The target is a DUF296 domain-containing protein from Streptomyces.

Target sequence: MLTIEIPQDVEMMGRLTEELERRGVRDGAIASVIGAVDECTVSTMPRGDASSDVLRTYTDPLEMFGSGEVRDGVPHVHAVFGTADGSAVAGHVHAATARTWFVRVYVIPSA

Starting nanobody, numbered sequentially like the target: EVQLVESGGGLVQAGGSLRLSCVASGITIDESALAWYRQPPGNERDWVATIVLDRTYYADSVKGRFTVSRDNAKNTLYLQMNSLEPEDTATYYCWDHSKSIWGQGTLVTVSS

In silico complex, binder last:
């Protein structure tokens, strides 16, 4: 199992892709994503249409956890982000950045 | 259906500038999460920049030198590369996060 730490002021999905490539991970499980971010962009699907995306950016301190997979060297992460009022937003993560804390990613490579 | 076609690559001297284009069809570029990656000869693919909604993000190695932008009327993503170094030599790809679609790439060679 690999552990990848995403530091402050760097975009998580871009850095994660670089780290997976550097470590030779082409395919595998992202068993856990845990941390806190100050900004994220996630997508969901419109009501009644699973083939389209709705993107939304949240600019607020957010506790987060998620999981996903690596396919052909590309990470796919779905995550839940806790909001200040105790609600949650969730979806397919396209970008996230920590400015106060960090994100740690646990990866299980396939064969 | 979805296509991404990169262009604008070529041979350039160190310190020079180049602008890459990625023309999209089958998607609307201002409603997509898009990125530039590059693959140096004989090496792994590196992330370069991401643009999503009104946000842009850059790898540390290109911050201050590269700028990602888009022209919604032309459905085209751009990468403006300034102060080029030999280490920037690579095939540059644009990529759509949602569709997991790569372009064919455009080669940039930076000579000393």
């Amino acid at each position: 199992m690999l552990t990848i730490e995403i530091p402050q002021d760097v975009e998580m999905m871009g850095r994660l892709t670089e780290e997976l490539e550097r470590r030779g991970v082409r395919d595998g499980a992202i068993a856990s994503v845990i941390g806190a971010v100050d900004e994220c962009t996630v997508s969901t699907m419109p009501r009644g249409d699973a083939s389209s995306d709705v993107l939304r950016t949240y600019t607020d301190p957010l506790e987060m956890f998620g999981s996903g997979e690596v396919r052909d060297g590309v990470p796919h992460v779905h995550a839940v982000f806790g909001t200040a009022d105790g609600s949650a937003v969730a979806g397919h993560v396209h970008a996230a950045t920590a400015r106060t804390w960090f994100v740690r990613v646990y990866v299980i490579p396939s064969a | 259906e979805v296509q991404l076609v990169e262009s604008g690559g070529g041979l350039v001297q160190a310190g020079g500038s180049l602008r890459l284009s990625c023309v999209a069809s089958g998607i609307t570029i201002d409603e997509s999460a898009l990125a530039w990656y590059r693959q140096p000869p004989g090496n792994e693919r590196d992330w370069v920049a991401t643009i999503v909604l009104d946000r842009t993000y850059y790898a540390d190695s290109v911050k201050g030198r590269f700028t990602v932008s888009r022209d919604n009327a032309k459905n085209t993503l751009y990468l403006q590369m300034n102060s080029l170094e030999p280490e920037d030599t690579a095939t540059y790809y644009c990529w759509d996060h949602s569709k997991s679609i790569w372009g064919q790439g455009t080669l940039v060679t930076v000579s000393s």

All structures and effects described here are computed from models of the binding interface rather than measured.

Trial 1 introduces V52S, Y57F and S98G into the nanobody, a combination predicted to be strongly affinity-reducing. In the starting design, V52 rests against target T41, Y57 hydrogen-bonds to target E39, and S98 hydrogen-bonds to target D53. The replacements remove both hydrogen-bonding hydroxyls and make position 52 polar. The variant cannot be placed reliably on the target, and the starting design remains the parent sequence.

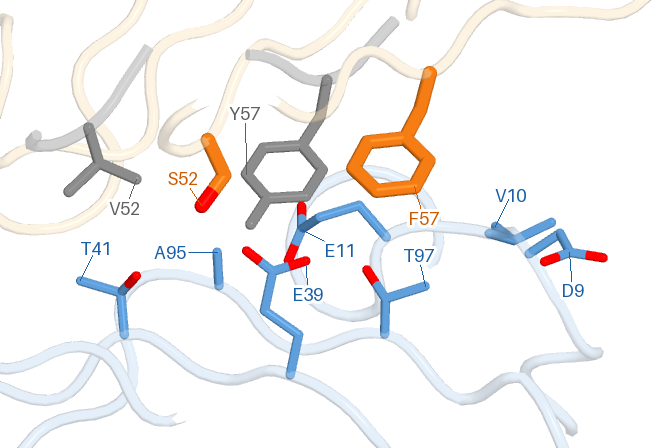
Y57F and V52S near target E11, E39 and T41, with old side chains gray, new ones orange and target residues blue. In every panel, a dashed line is a polar contact in that particular model; the text goes by what most predictions agree on, which may be fewer bonds.

Trial 2 combines L53Y, S98R and S100N, and is predicted to be very harmful to binding. The parent's L53 lies against target L55 and R56, while S100 only grazes target H76. The larger side chains may crowd the interface, but without a dependable model of the complex, none can be singled out.

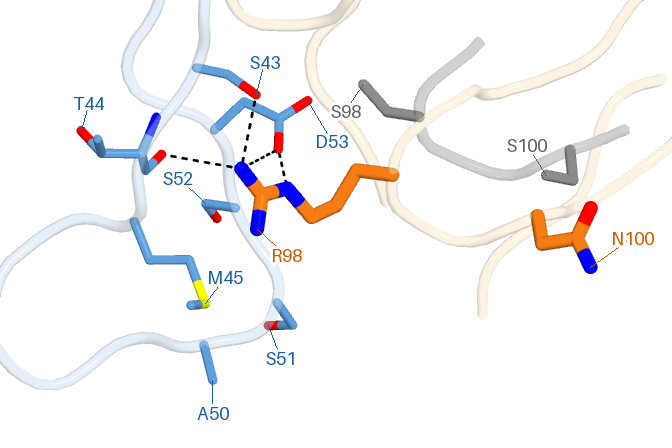
S98R and S100N with target S43, S51, S52 and D53.

In trial 3, the I29V, S32H, S98Q variant performs far better than the parent sequence in prediction. Position 29 still makes no lasting contact, and position 32 still only brushes target L55. Q98 keeps the hydrogen bond to target D53 and also reaches target H94, although binder K99 loses its bond to the target S51 backbone. Glutamine's longer polar side chain plausibly helps, but its effect is not isolated. All three replacements are carried forward.

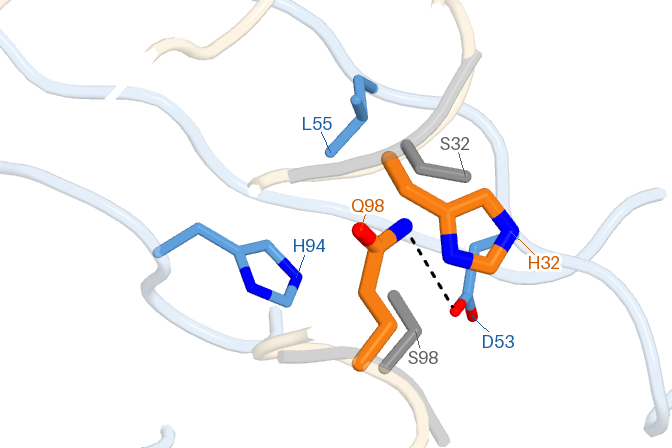
S98Q and S32H beside target D53, L55 and H94.

Trial 4 makes E31F, Y57K, H97W and Q98K, giving a much weaker predicted binder. In the parent, H97 hydrogen-bonds to target H94, which Q98 also touches. Tryptophan may be too large at 97, and lysine at 57 gives up the ring that lies against target E11 and A95. No credible binding arrangement emerges to test either idea.

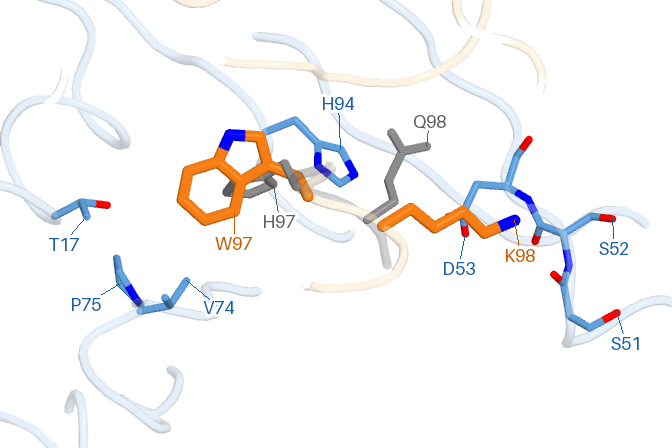
Q98K and H97W, superimposed on the parent pose, near target D53, V74 and H94.

Trial 5 tests E31D alone, which is computed to enhance affinity. Aspartate keeps the charge on a shorter side chain and, like glutamate, scarcely reaches target L55, so local contacts do not explain the gain. Elsewhere, binder D46 forms a salt bridge with target R22, while binder R45 loses a backbone hydrogen bond to target E21. D31 enters the parent sequence.

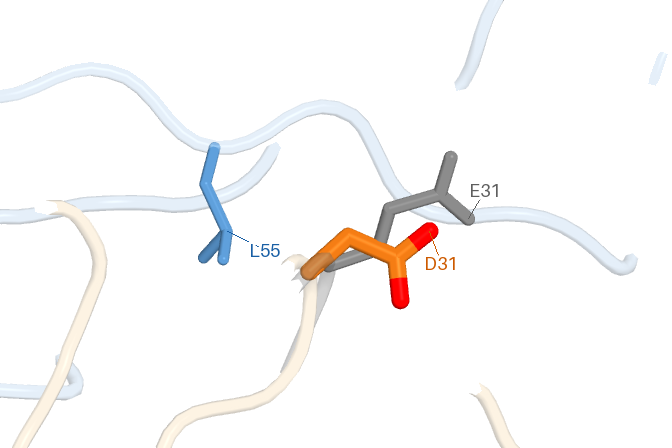
E31D next to target L55.

In trial 6, A33Y, V52I, R55Y and S100D together are expected to harm binding severely. The parent's small A33 sits against target H94, V52 touches target T41 and L55, and R55 forms a salt bridge with target E39. The replacements add bulk at close contacts and remove that charge pair. Either change could matter, as the variant's position on the target is unresolved.

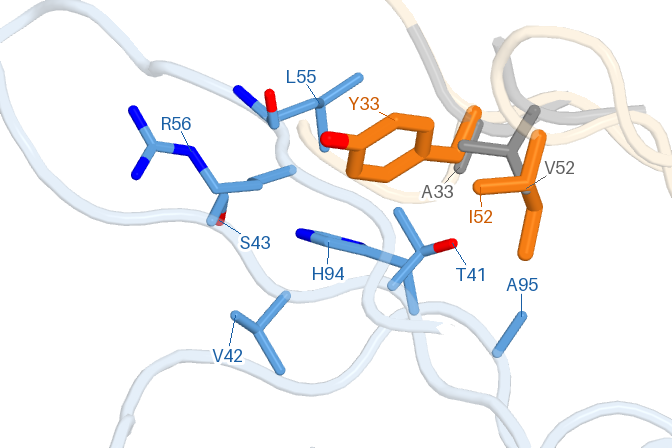
A33Y and V52I, superimposed on the parent pose, near target T41, L55 and H94.

Trial 7 brings L53I, R55L, Y57L and H97Q, and the variant fares far worse than the parent sequence in the model. Leucines at 55 and 57 can supply neither the salt bridge nor the hydrogen bond that the parent makes with target E39. Losing these polar partners is a possible cause, though no trustworthy complex is obtained.

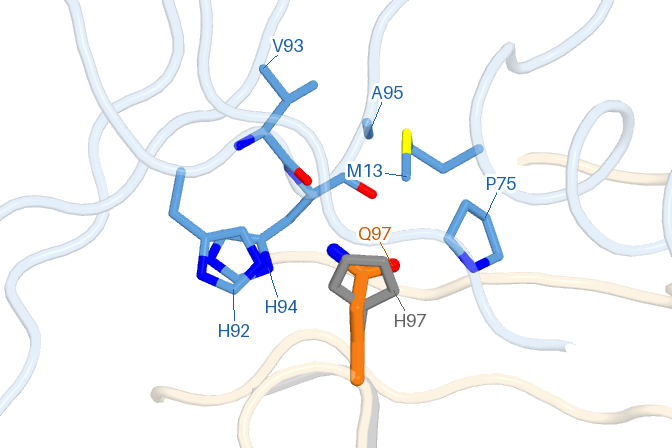
H97Q, superimposed on the parent pose, near target H92, V93 and H94.

Trial 8, with D31E, T56I, H97Q and Q98S, yields a weaker predicted binder. Q97 preserves the hydrogen bond to target H94, and I56 stays clear of the target. S98 bonds to target D53 but lacks glutamine's contact with target H94. The nanobody also shifts: its Y37 moves from target T17 to V74, and its E44 leaves target E21 for a salt bridge with target R26. Reverting positions 31 and 98 undoes parts of earlier gains, which may account for the loss.

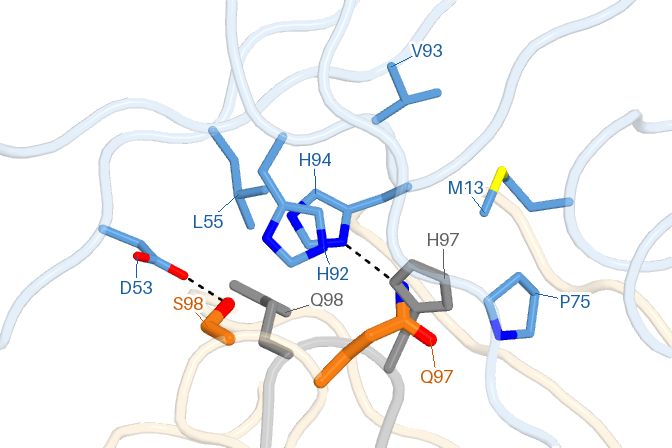
H97Q and Q98S with target D53, L55 and H94.

Trial 9 introduces V29F, T56L, H97M and Q98N, and the predicted effect is a large drop in affinity. Positions 29 and 56 make no regular target contact in the parent. Methionine is poorly suited to replace the hydrogen bond from H97 to target H94, and asparagine has less reach than Q98. These explanations are tentative because the model settles on no clear binding mode.

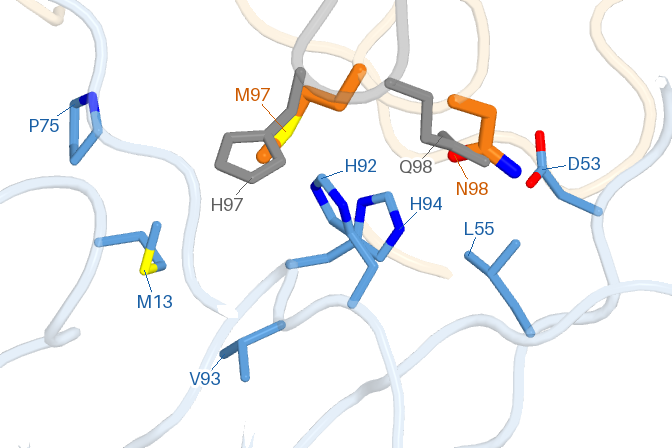
H97M and Q98N near target M13, D53 and H94.

Trial 10 combines D31E, H97Q, Q98S and S100A, which the calculation finds harmful to binding. Q97 bonds to the backbone of target H94, and A100 gains a nonpolar contact with target V74. However, S98 has no hydrogen bond to target D53, and binder Y37 loses its bond to target T17. As in trial 8, the same replacements at 31, 97 and 98 accompany a decline, and the new alanine contact does not offset it.

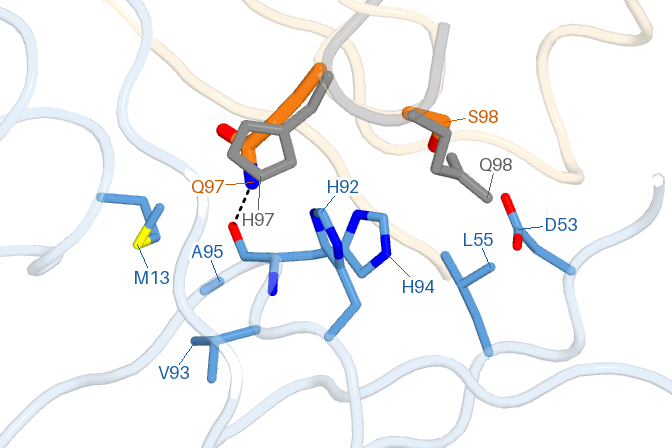
H97Q and Q98S beside target D53, H94 and A95.

In trial 11, the D31N, L53G, Y57T, S100A variant is modelled as performing far below the parent sequence. Glycine removes the side chain that meets target L55 and R56, and threonine is probably too short to span target E11, E39 and A95 as Y57 does. The variant has no well-defined placement, consistent with a loss of contact surface.

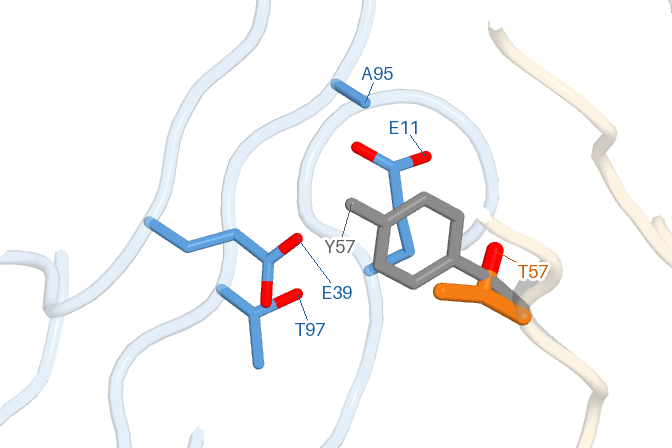
Y57T, superimposed on the parent pose, near target E11, E39 and A95.

Trial 12 makes T50S, V52T and L53V, and the variant is expected to bind much more weakly. T50 hardly touches target E11, whereas V52 and L53 both lie against target L55. Although the replacements look conservative, they add a hydroxyl and shorten a side chain at this nonpolar contact. The complex cannot be modelled with confidence, which suggests a close fit here.

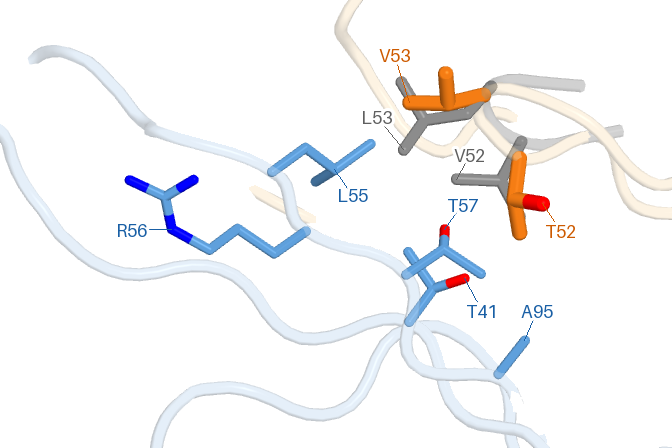
L53V and V52T with target T41, L55 and R56.

Trial 13 joins D31S, V52T and L53R, a set computed to reduce affinity sharply. Polar groups again replace the hydrocarbon beside target L55, and binder R53 could bring a positive charge close to target R56. The binding geometry is too uncertain to confirm any repulsion.

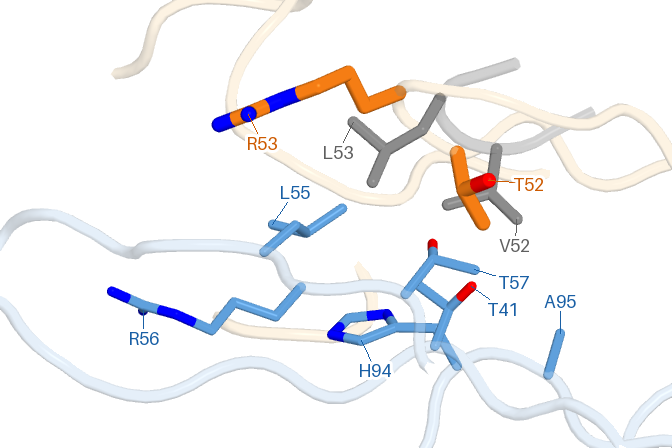
L53R and V52T near target T41, L55 and R56.

In trial 14, H97R, Q98S and S100A are predicted to be highly detrimental to binding. R97 keeps contact with target H94 and hydrogen-bonds to target T17 and the backbones of target M13 and P75. Meanwhile, S98 only skims target D53 and H94, and binder Y57 loses contact with target A95. Trial 10 shares Q98S and S100A with a smaller loss, hinting that arginine's bulk or charge is costly here despite its extra bonds.

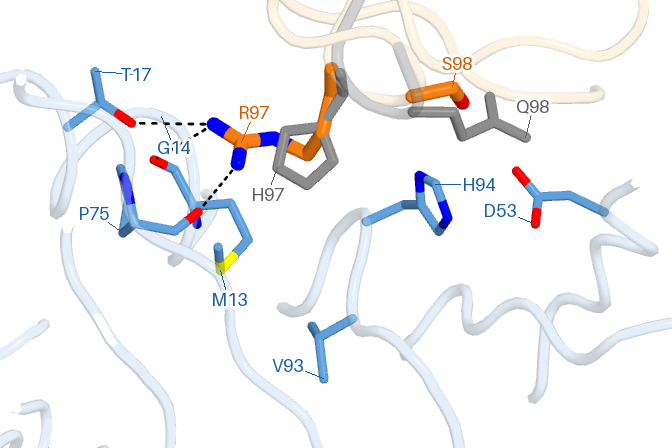
H97R and Q98S among target M13, T17, D53, P75 and H94.

Trial 15 tests R55T alone, and the variant performs worse than the parent sequence in prediction. The salt bridge with target E39 disappears, and the short threonine finds no lasting partner. The nanobody shifts as in trial 8, bringing its Y37 to target V74 and its E44 to target R26. The loss probably reflects an interaction removed with nothing at position 55 to replace it.

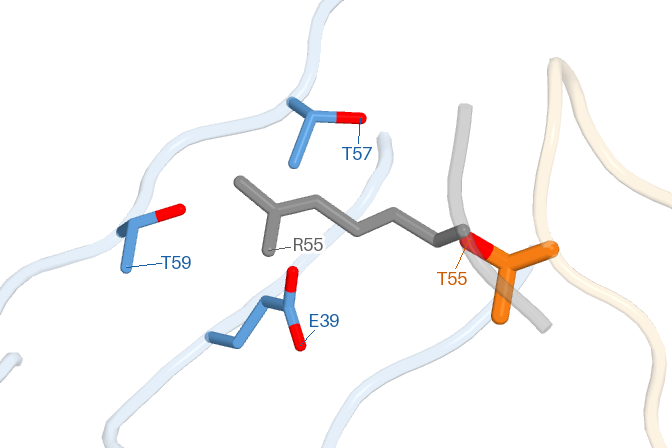
R55T near target E39, T57 and T59.

Trial 16 introduces D30E, R55Q, T56L and H97N, giving a stronger predicted binder. Q55 also gives up the salt bridge but, unlike threonine, hydrogen-bonds to target T41 and T57. N97 keeps the bond to target H94, E30 lightly touches target L55, and L56 makes no persistent contact. The shift seen in trials 8 and 15 recurs, so it is unlikely to explain the gain alone. The Q55 bonds are a plausible contributor, though no replacement is isolated, and all four are retained.

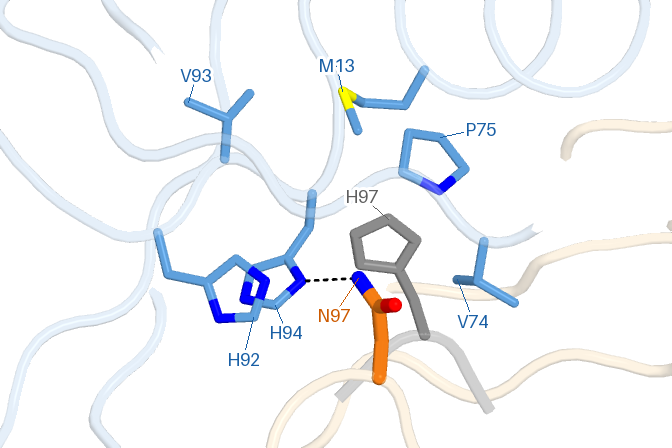
H97N with target M13, V74, P75 and H94.

This variant is the best overall, with a confidently modelled interface and far better predicted binding than the starting design. It carries I29V, D30E, E31D, S32H, R55Q, T56L, H97N and S98Q.

Final sequence: EVQLVESGGGLVQAGGSLRLSCVASGITVEDHALAWYRQPPGNERDWVATIVLDQLYYADSVKGRFTVSRDNAKNTLYLQMNSLEPEDTATYYCWDNQKSIWGQGTLVTVSS

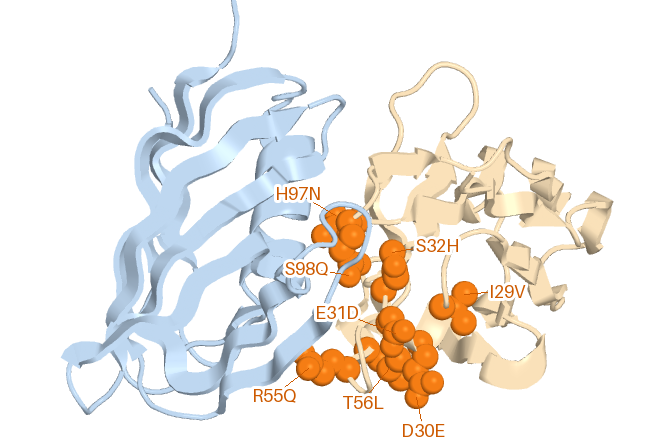
The final complex, with the target pale blue, the nanobody pale orange and side chains that differ from the start as orange spheres.

The predictions favor a binder that surrounds target H94 with a small A33, a modestly sized hydrogen-bonding residue at 97 (asparagine or histidine), and glutamine at 98, which also reaches target D53. They favor nonpolar V52 and L53 against target L55, and tyrosine at 57 against target E11 and A95. Position 55 appears to need a polar side chain long enough to find a partner, either glutamine for target T41 and T57 or arginine for target E39. Aspartate is preferred to glutamate at 31, for reasons the contacts leave unclear.

The rest of the modelled interface relies on residues that are never replaced. Binder Y37, W95 and W102 gather around target V74, W47 lies along the target helix at G14, T17 and E18, and E44 pairs with target R26.

The predictions disfavor tryptophan, methionine or arginine at 97, glycine or positive charge at 98, and threonine at 55. Every variant altering binder position 52, 53 or 57 also fares much worse. Apart from R55T, these warnings come from combined replacements, so they mark risks rather than individual causes.